The surface this antibody covers has two parts: a patch of β-strands, largely nonpolar but carrying an arginine, and a short helix with two tyrosines, joined to the strands by a loop. It belongs to a DUF995 domain-containing protein from Mesorhizobium.

Here is the target: MAVFLLASTAPSHAESYSNLQGKGYETGKLSRGASGSLGWFVSNGEKKYFCRMRVGVAYVGNTGMVAFTSSGRQIPADRKVYENYTGGPDPSIPQLSDLKAGKPNARDVGSCGPAK

And here is our starting antibody Fv: VH: QVQLVESGGGVVRPGRSLRLSCAASGFTLRLYSMNWVRQAPGKGLEWVAYINSDGDEKYYRDSVKGRFTISRDDSKNTLYLQMNSLRTEDTAVYYCARDMVIVGKRGDFIYIILVWGLGTTVTVSS VL: DIVMTQSPLSLSVTPGEPASISCRSSQSLLFNGEDNLLDWYLQKPGHSPQLLIYLVKYRASGVPDRFSGSGSGTEYTLKISRVEAEDVGVYYCMQGLQFPRTFGQGTKLEIK

Co-folded model of the target and the binder:
Amino acid sequence: MAVFLLASTAPSHAESYSNLQGKGYETGKLSRGASGSLGWFVSNGEKKYFCRMRVGVAYVGNTGMVAFTSSGRQIPADRKVYENYTGGPDPSIPQLSDLKAGKPNARDVGSCGPAK
Amino acid sequence: QVQLVESGGGVVRPGRSLRLSCAASGFTLRLYSMNWVRQAPGKGLEWVAYINSDGDEKYYRDSVKGRFTISRDDSKNTLYLQMNSLRTEDTAVYYCARDMVIVGKRGDFIYIILVWGLGTTVTVSS
Amino acid sequence: DIVMTQSPLSLSVTPGEPASISCRSSQSLLFNGEDNLLDWYLQKPGHSPQLLIYLVKYRASGVPDRFSGSGSGTEYTLKISRVEAEDVGVYYCMQGLQFPRTFGQGTKLEIK
């Protein structure tokens, strides 16, 4: 389809977080992008991207948990209740401190787009 | 420890007003949605009002709508219920109650009443 | 409003025997094709209510495994496999699908 071919030239502006890391880009601290969404600026000193956070819940230390609204606001969650509901501890759930420090796992990161 | 303590109950005549307070301790009220639930003498539980954590979304049962106002002062860690034009059928023990949130499998939030206060008694009689 | 109907309204049980409490809703409590938003509370004599079971079947913290919940759609059941003296009180189901949140009438459990 001709329309899809013209639209697909735009995907060259989107990058996966894993690709940017593989190219030596550095992840900044958790912040808000131009749209107000939570994520990270990812940069190599010449180019800069903003990568959206894709995290519903995060652990807080050994015993705590937070849930994220769609706007990125944190709501405390009961970790024991959540683990009972989901079937037990989940090692894939990130630590909030790692997210804040710019140390997400690739699965915690959504789309990356050009940023200034 | 997490605790909710209500106050401001009393005995009043119909048509009068009362303001209930709910002091929260052991947690930051600002982070949670809150409810008032009442129980008439010898009767079951009846949900009364809700306020979200931001304070900009409120719901009431129909029988109190227009007469009761739920509010919060997060700087004082306190929830309020202003009760105007009181009626005999408003006679009850009033509980404040804190929600917890569960993130559902589709990312939706599910709110469940978890923490209950001690209750304060309101008696409306002629 | 969603009407919640409990049965029986009163239950007298010999210690060690099972108990079963039914809750019906006037409409389905299914949320987003996944969870039924039905919770159970216990109010012991002289105490505030406490969460017992959430989302039909999950036990709250500290609730013994002799308590179990089941159901979907419009019909729900709370079971106690062996009633103990500490289980005395009034049991309420509650729907959390819509405002106003609504409770069943309560089921008073007593020991014979």

Every structure and outcome that follows is a computer prediction, untested at the bench. Residues are numbered sequentially along each chain, rather than by an antibody scheme.

At the start, the heavy-chain CDR3 loop spans both parts of the site. Its V101, V103 and F109 lie on the strands, while its M100 and I102 meet the helix. Heavy-chain S53 and D54 engage the target's R73, and the light chain gathers around the target's V81, N84 and Y85. We compare each mutant with the best design so far, which we call the reference.

## Heavy-chain F109R

We begin with heavy-chain F109R, which is predicted to bind more weakly than the starting design. The phenylalanine rests against the target's A67, F68, T69 and I75. With arginine, the antibody cannot be placed reliably, so we have no new contacts to read. A charged group is probably a poor substitute for a ring on this largely nonpolar patch.

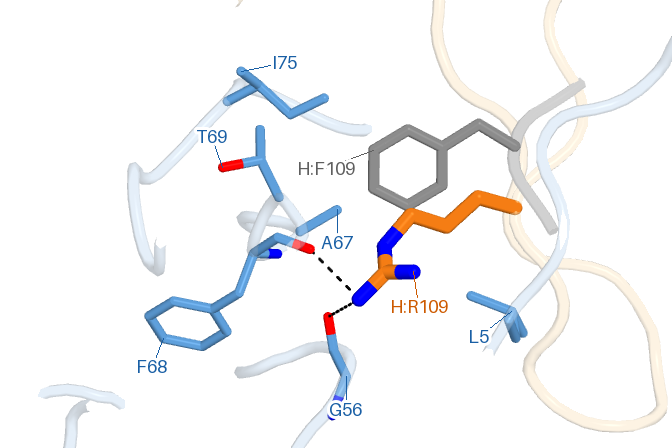
Heavy-chain F109R, with the old side chain in gray, the new one in orange, and target residues including A67, F68, T69 and I75 in blue. Dashes in these pictures mark polar contacts in a single prediction; the text counts only contacts that most of the models share.

## Heavy-chain V101F

Heavy-chain V101F is expected to reduce affinity. Valine fits against the target's I75 and A77, whereas the mutant's position on the target is uncertain. Both side chains are hydrophobic, so the likely problem is size or shape.

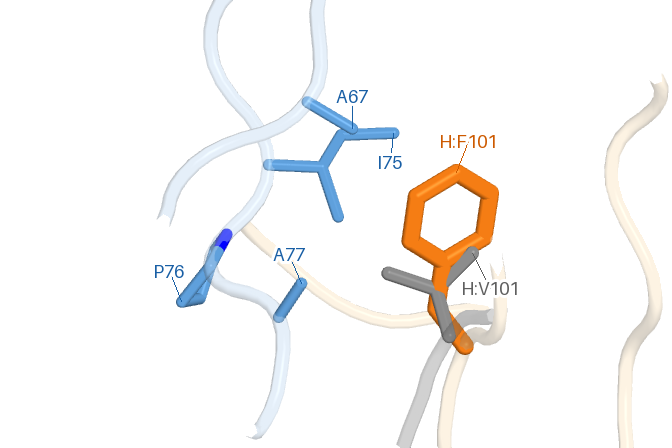
Heavy-chain V101F beside the target's A67, I75, P76 and A77.

## Light-chain Y54E

Next comes light-chain Y54E, a poorer predicted binder. This framework tyrosine leans on the target's V81 and hydrogen-bonds to both the V81 backbone and N84. The mutant yields no dependable complex, but glutamate lacks both the ring and the hydroxyl donor, and presumably cannot do those jobs.

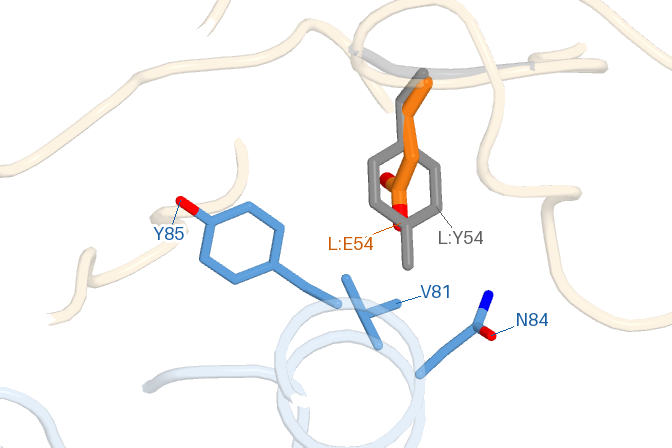
Light-chain Y54E, with the mutant laid onto the reference's pose, near the target's V81, N84 and Y85.

## Heavy-chain F109E and light-chain Y58T

Together, heavy-chain F109E and light-chain Y58T are expected to reduce affinity. One removes a ring from the target's strands, the other a ring from beside its Y85, and the resulting arrangement is unclear. Lost aromatic packing is a plausible cause, though we cannot divide the cost between the two.

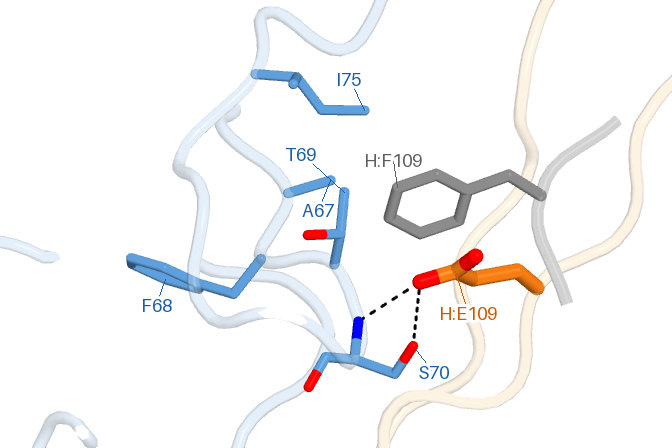
Heavy-chain F109E with the target's A67, F68, T69, S70 and I75.

## Heavy-chain D54A and V101H

The mutant carrying heavy-chain D54A and V101H is predicted to bind more weakly. Alanine cannot keep the aspartate's salt bridge to the target's R73, and histidine is larger and more polar than the valine that meets the target's I75 and A77. Either could matter, and there is no trustworthy structure to help us decide.

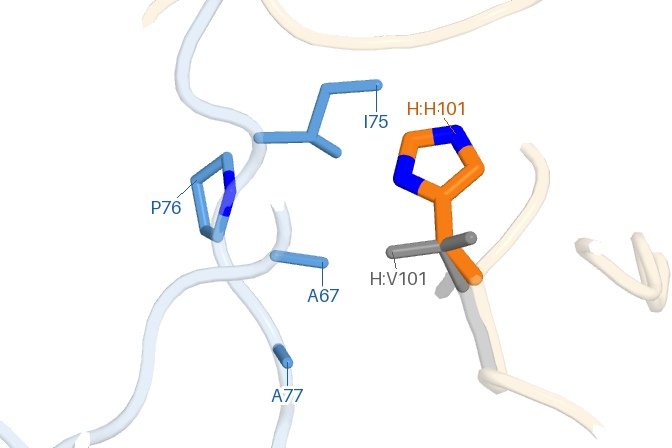
Heavy-chain V101H near the target's A67, I75, P76 and A77.

## Heavy-chain V101W

With heavy-chain V101W we get a poorer predicted binder. Valine's contacts with the target's I75 and A77 give way to a complex too uncertain to interpret. Taken with the phenylalanine result, this suggests there is little room for a ring here.

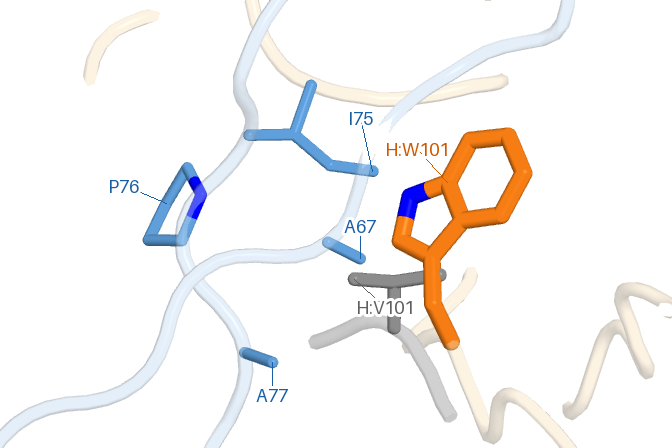
Heavy-chain V101W alongside the target's A67, I75, P76 and A77.

## Heavy-chain V103Q

Heavy-chain V103Q is expected to lower affinity. In the reference, still our starting design, this valine meets the target's V57 in a simple hydrophobic contact. We cannot say where the glutamine settles, but its amide would probably find little there to repay it for leaving water.

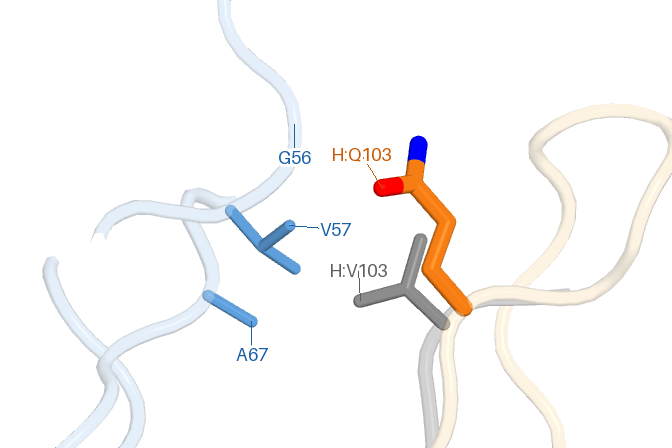
Heavy-chain V103Q with the target's G56, V57 and A67.

## Heavy-chain D54Q and K105R

Now take heavy-chain D54Q with K105R: this mutant is predicted to bind more tightly. Glutamine trades the salt bridge to the target's R73 for a hydrogen bond and packing against the same residue. Where lysine only grazes the target's Y85, arginine lies against it and hydrogen-bonds to its backbone.

Elsewhere, light-chain Y58 gains contact with the target's N84, and heavy-chain R30 no longer holds its positive charge close to the target's R73. Any of this may help, so neither mutation gets the credit alone. Both go into the new reference.

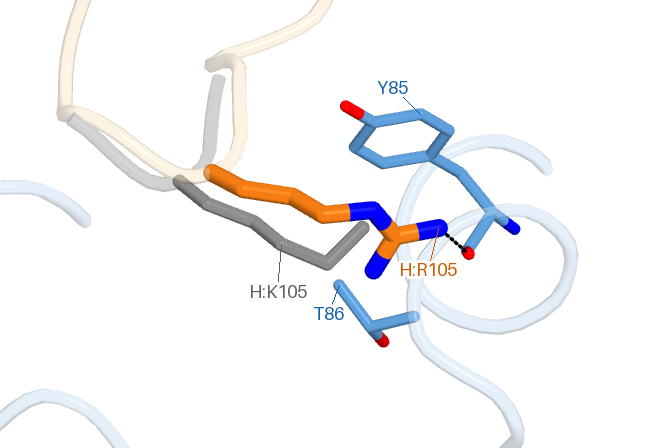
Heavy-chain K105R beside the target's Y85 and T86.

## Heavy-chain V101N

Heavy-chain V101N is predicted to bind far more weakly. In this reference the valine touches the target's I75; with asparagine, no reliable placement emerges. Asparagine is close to valine in size, so bulk cannot be the whole story. The position seems to need a side chain that is both compact and nonpolar.

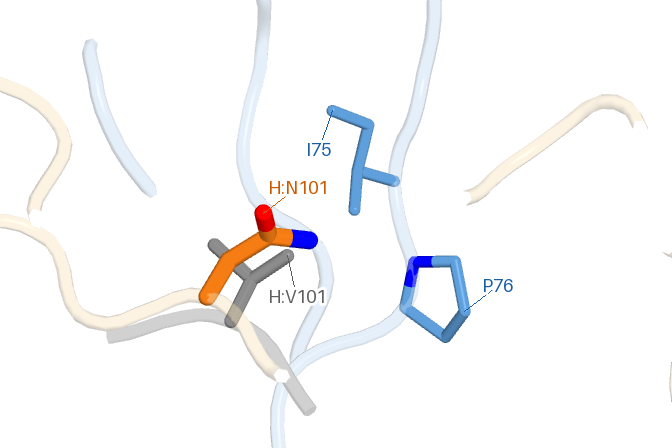
Heavy-chain V101N next to the target's I75 and P76.

## Heavy-chain G104L

Heavy-chain G104L gives a poorer predicted binder. Glycine hardly reaches the target's Y85, while leucine sits against it, and heavy-chain V103 picks up the target's Y82. But heavy-chain I102 loses its own contact with Y85, and heavy-chain F109 loses the target's T69. The added side chain may shift the loop at its neighbours' expense.

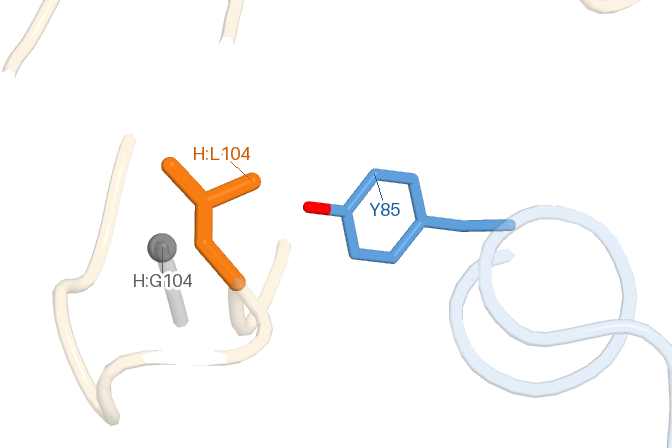
Heavy-chain G104L and the target's Y85.

## Heavy-chain S53D

Heavy-chain S53D is expected to enhance affinity. Serine's hydrogen bond to the target's R73 becomes a salt bridge. Remember that this arginine has had no such partner since heavy-chain D54Q, so a neighbouring aspartate plausibly restores the charge pairing while the glutamine stays. We carry S53D forward.

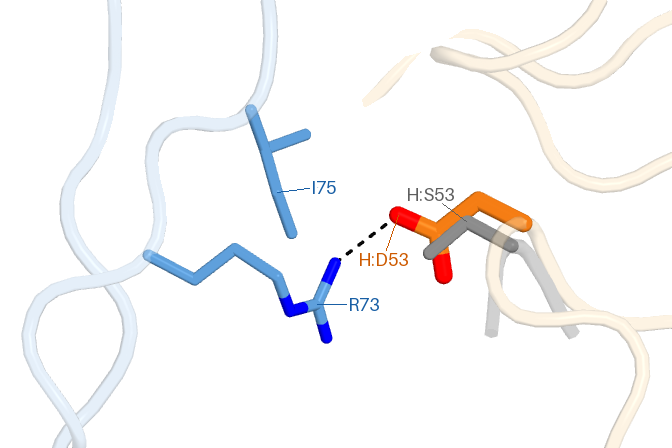
Heavy-chain S53D with the target's R73 and I75.

## Heavy-chain I102L

Heavy-chain I102L makes a better predicted binder. Leucine keeps isoleucine's contacts with the target's V81 and Y85 and adds Y82, while heavy-chain M100 now reaches the target's D78. The two side chains are isomers, so moving the branch farther from the backbone probably suits the shape of this helix face. This mutant becomes the reference.

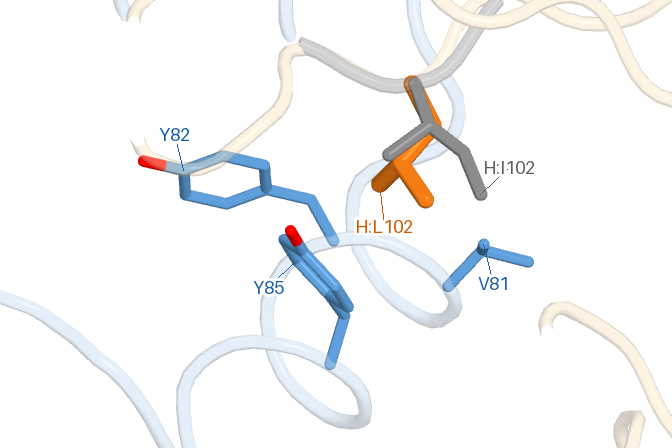
Heavy-chain I102L among the target's V81, Y82 and Y85.

## Light-chain Y58P

For light-chain Y58P, the prediction is weaker binding. Proline still touches the target's Y85, as tyrosine does. Heavy-chain R105 even gains a hydrogen bond to that residue, and heavy-chain F109 a contact with the target's F68. The contacts do not explain this result, though proline might strain the loop or cover less surface.

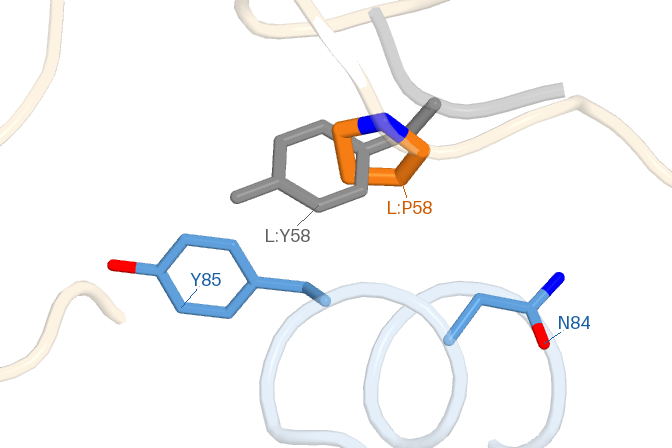
Light-chain Y58P near the target's N84 and Y85.

## Heavy-chain M100N

Heavy-chain M100N is predicted to bind more tightly. Methionine lies against the target's D78 and V81; asparagine gives up V81 but stays on D78 and hydrogen-bonds to its backbone. Heavy-chain L114 also comes into contact with D78, and heavy-chain F109 with the target's F68. A short amide seems well matched to the available backbone of this target loop, and M100N joins the reference.

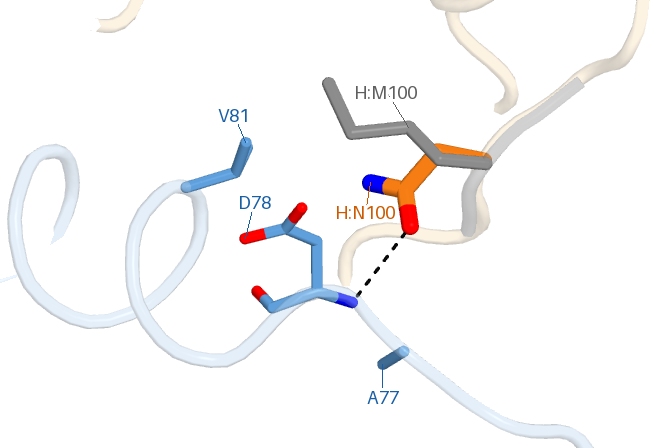
Heavy-chain M100N beside the target's A77, D78 and V81.

## Heavy-chain R105V

Heavy-chain R105V is expected to reduce affinity. Valine still touches the target's Y85 and keeps the hydrogen bond made through the antibody's own backbone. What disappears is arginine's hydrogen bond to the Y85 backbone. Valine's side chain has neither the reach nor a donor, which probably accounts for the difference, and the arginine stays.

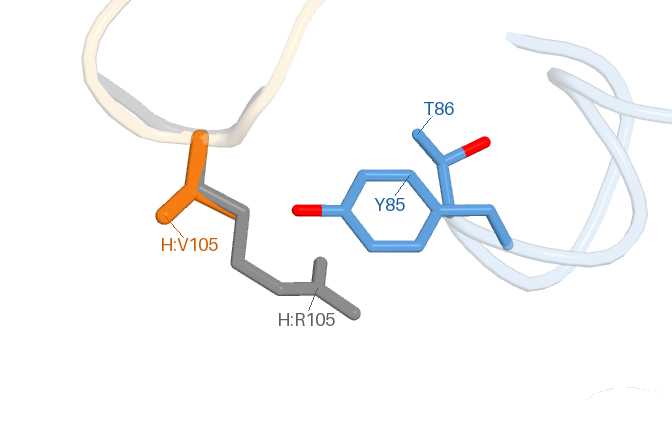
Heavy-chain R105V with the target's Y85 and T86.

## The design and its target

The best design overall carries heavy-chain S53D, D54Q, M100N, I102L and K105R, with the light chain unchanged. It is a far better predicted binder than the start, and its interface is modelled with confidence.

Here is its sequence: VH: QVQLVESGGGVVRPGRSLRLSCAASGFTLRLYSMNWVRQAPGKGLEWVAYINDQGDEKYYRDSVKGRFTISRDDSKNTLYLQMNSLRTEDTAVYYCARDNVLVGRRGDFIYIILVWGLGTTVTVSS VL: DIVMTQSPLSLSVTPGEPASISCRSSQSLLFNGEDNLLDWYLQKPGHSPQLLIYLVKYRASGVPDRFSGSGSGTEYTLKISRVEAEDVGVYYCMQGLQFPRTFGQGTKLEIK

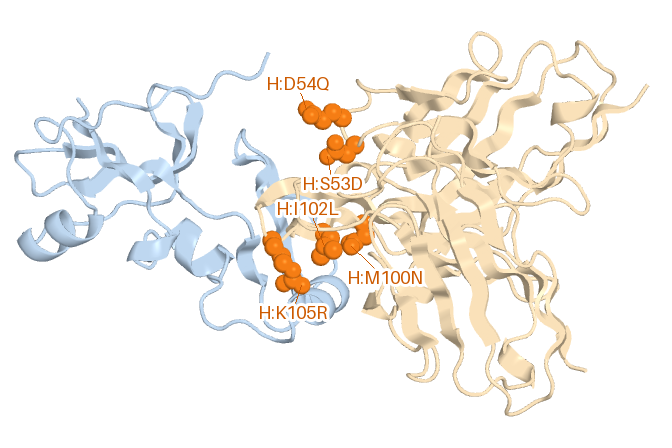
The whole final complex, with the target in pale blue, the antibody in pale orange, and side chains that differ from the start as orange spheres.

So what does this target want from a binder? On the strands, the predictions favor nonpolar side chains of fitting size: an aromatic ring at heavy-chain 109 over the target's A67 to T69 and I75, and compact valines at heavy-chain 101 and 103. For the target's R73, they favor aspartate at heavy-chain 53, with a hydrogen-bonding glutamine beside it. At the target's D78, they prefer a short amide at heavy-chain 100 that can meet the backbone.

On the helix, they favor leucine at heavy-chain 102 across the target's V81, Y82 and Y85, a long hydrogen-bond donor such as arginine at heavy-chain 105, and tyrosines at light-chain 54 and 58.

They argue against charge at heavy-chain 109, rings or polar groups at heavy-chain 101, an amide at heavy-chain 103, glutamate at light-chain 54 and proline at light-chain 58. And they favor glycine over leucine at heavy-chain 104, where a new contact comes with the loss of others along the loop.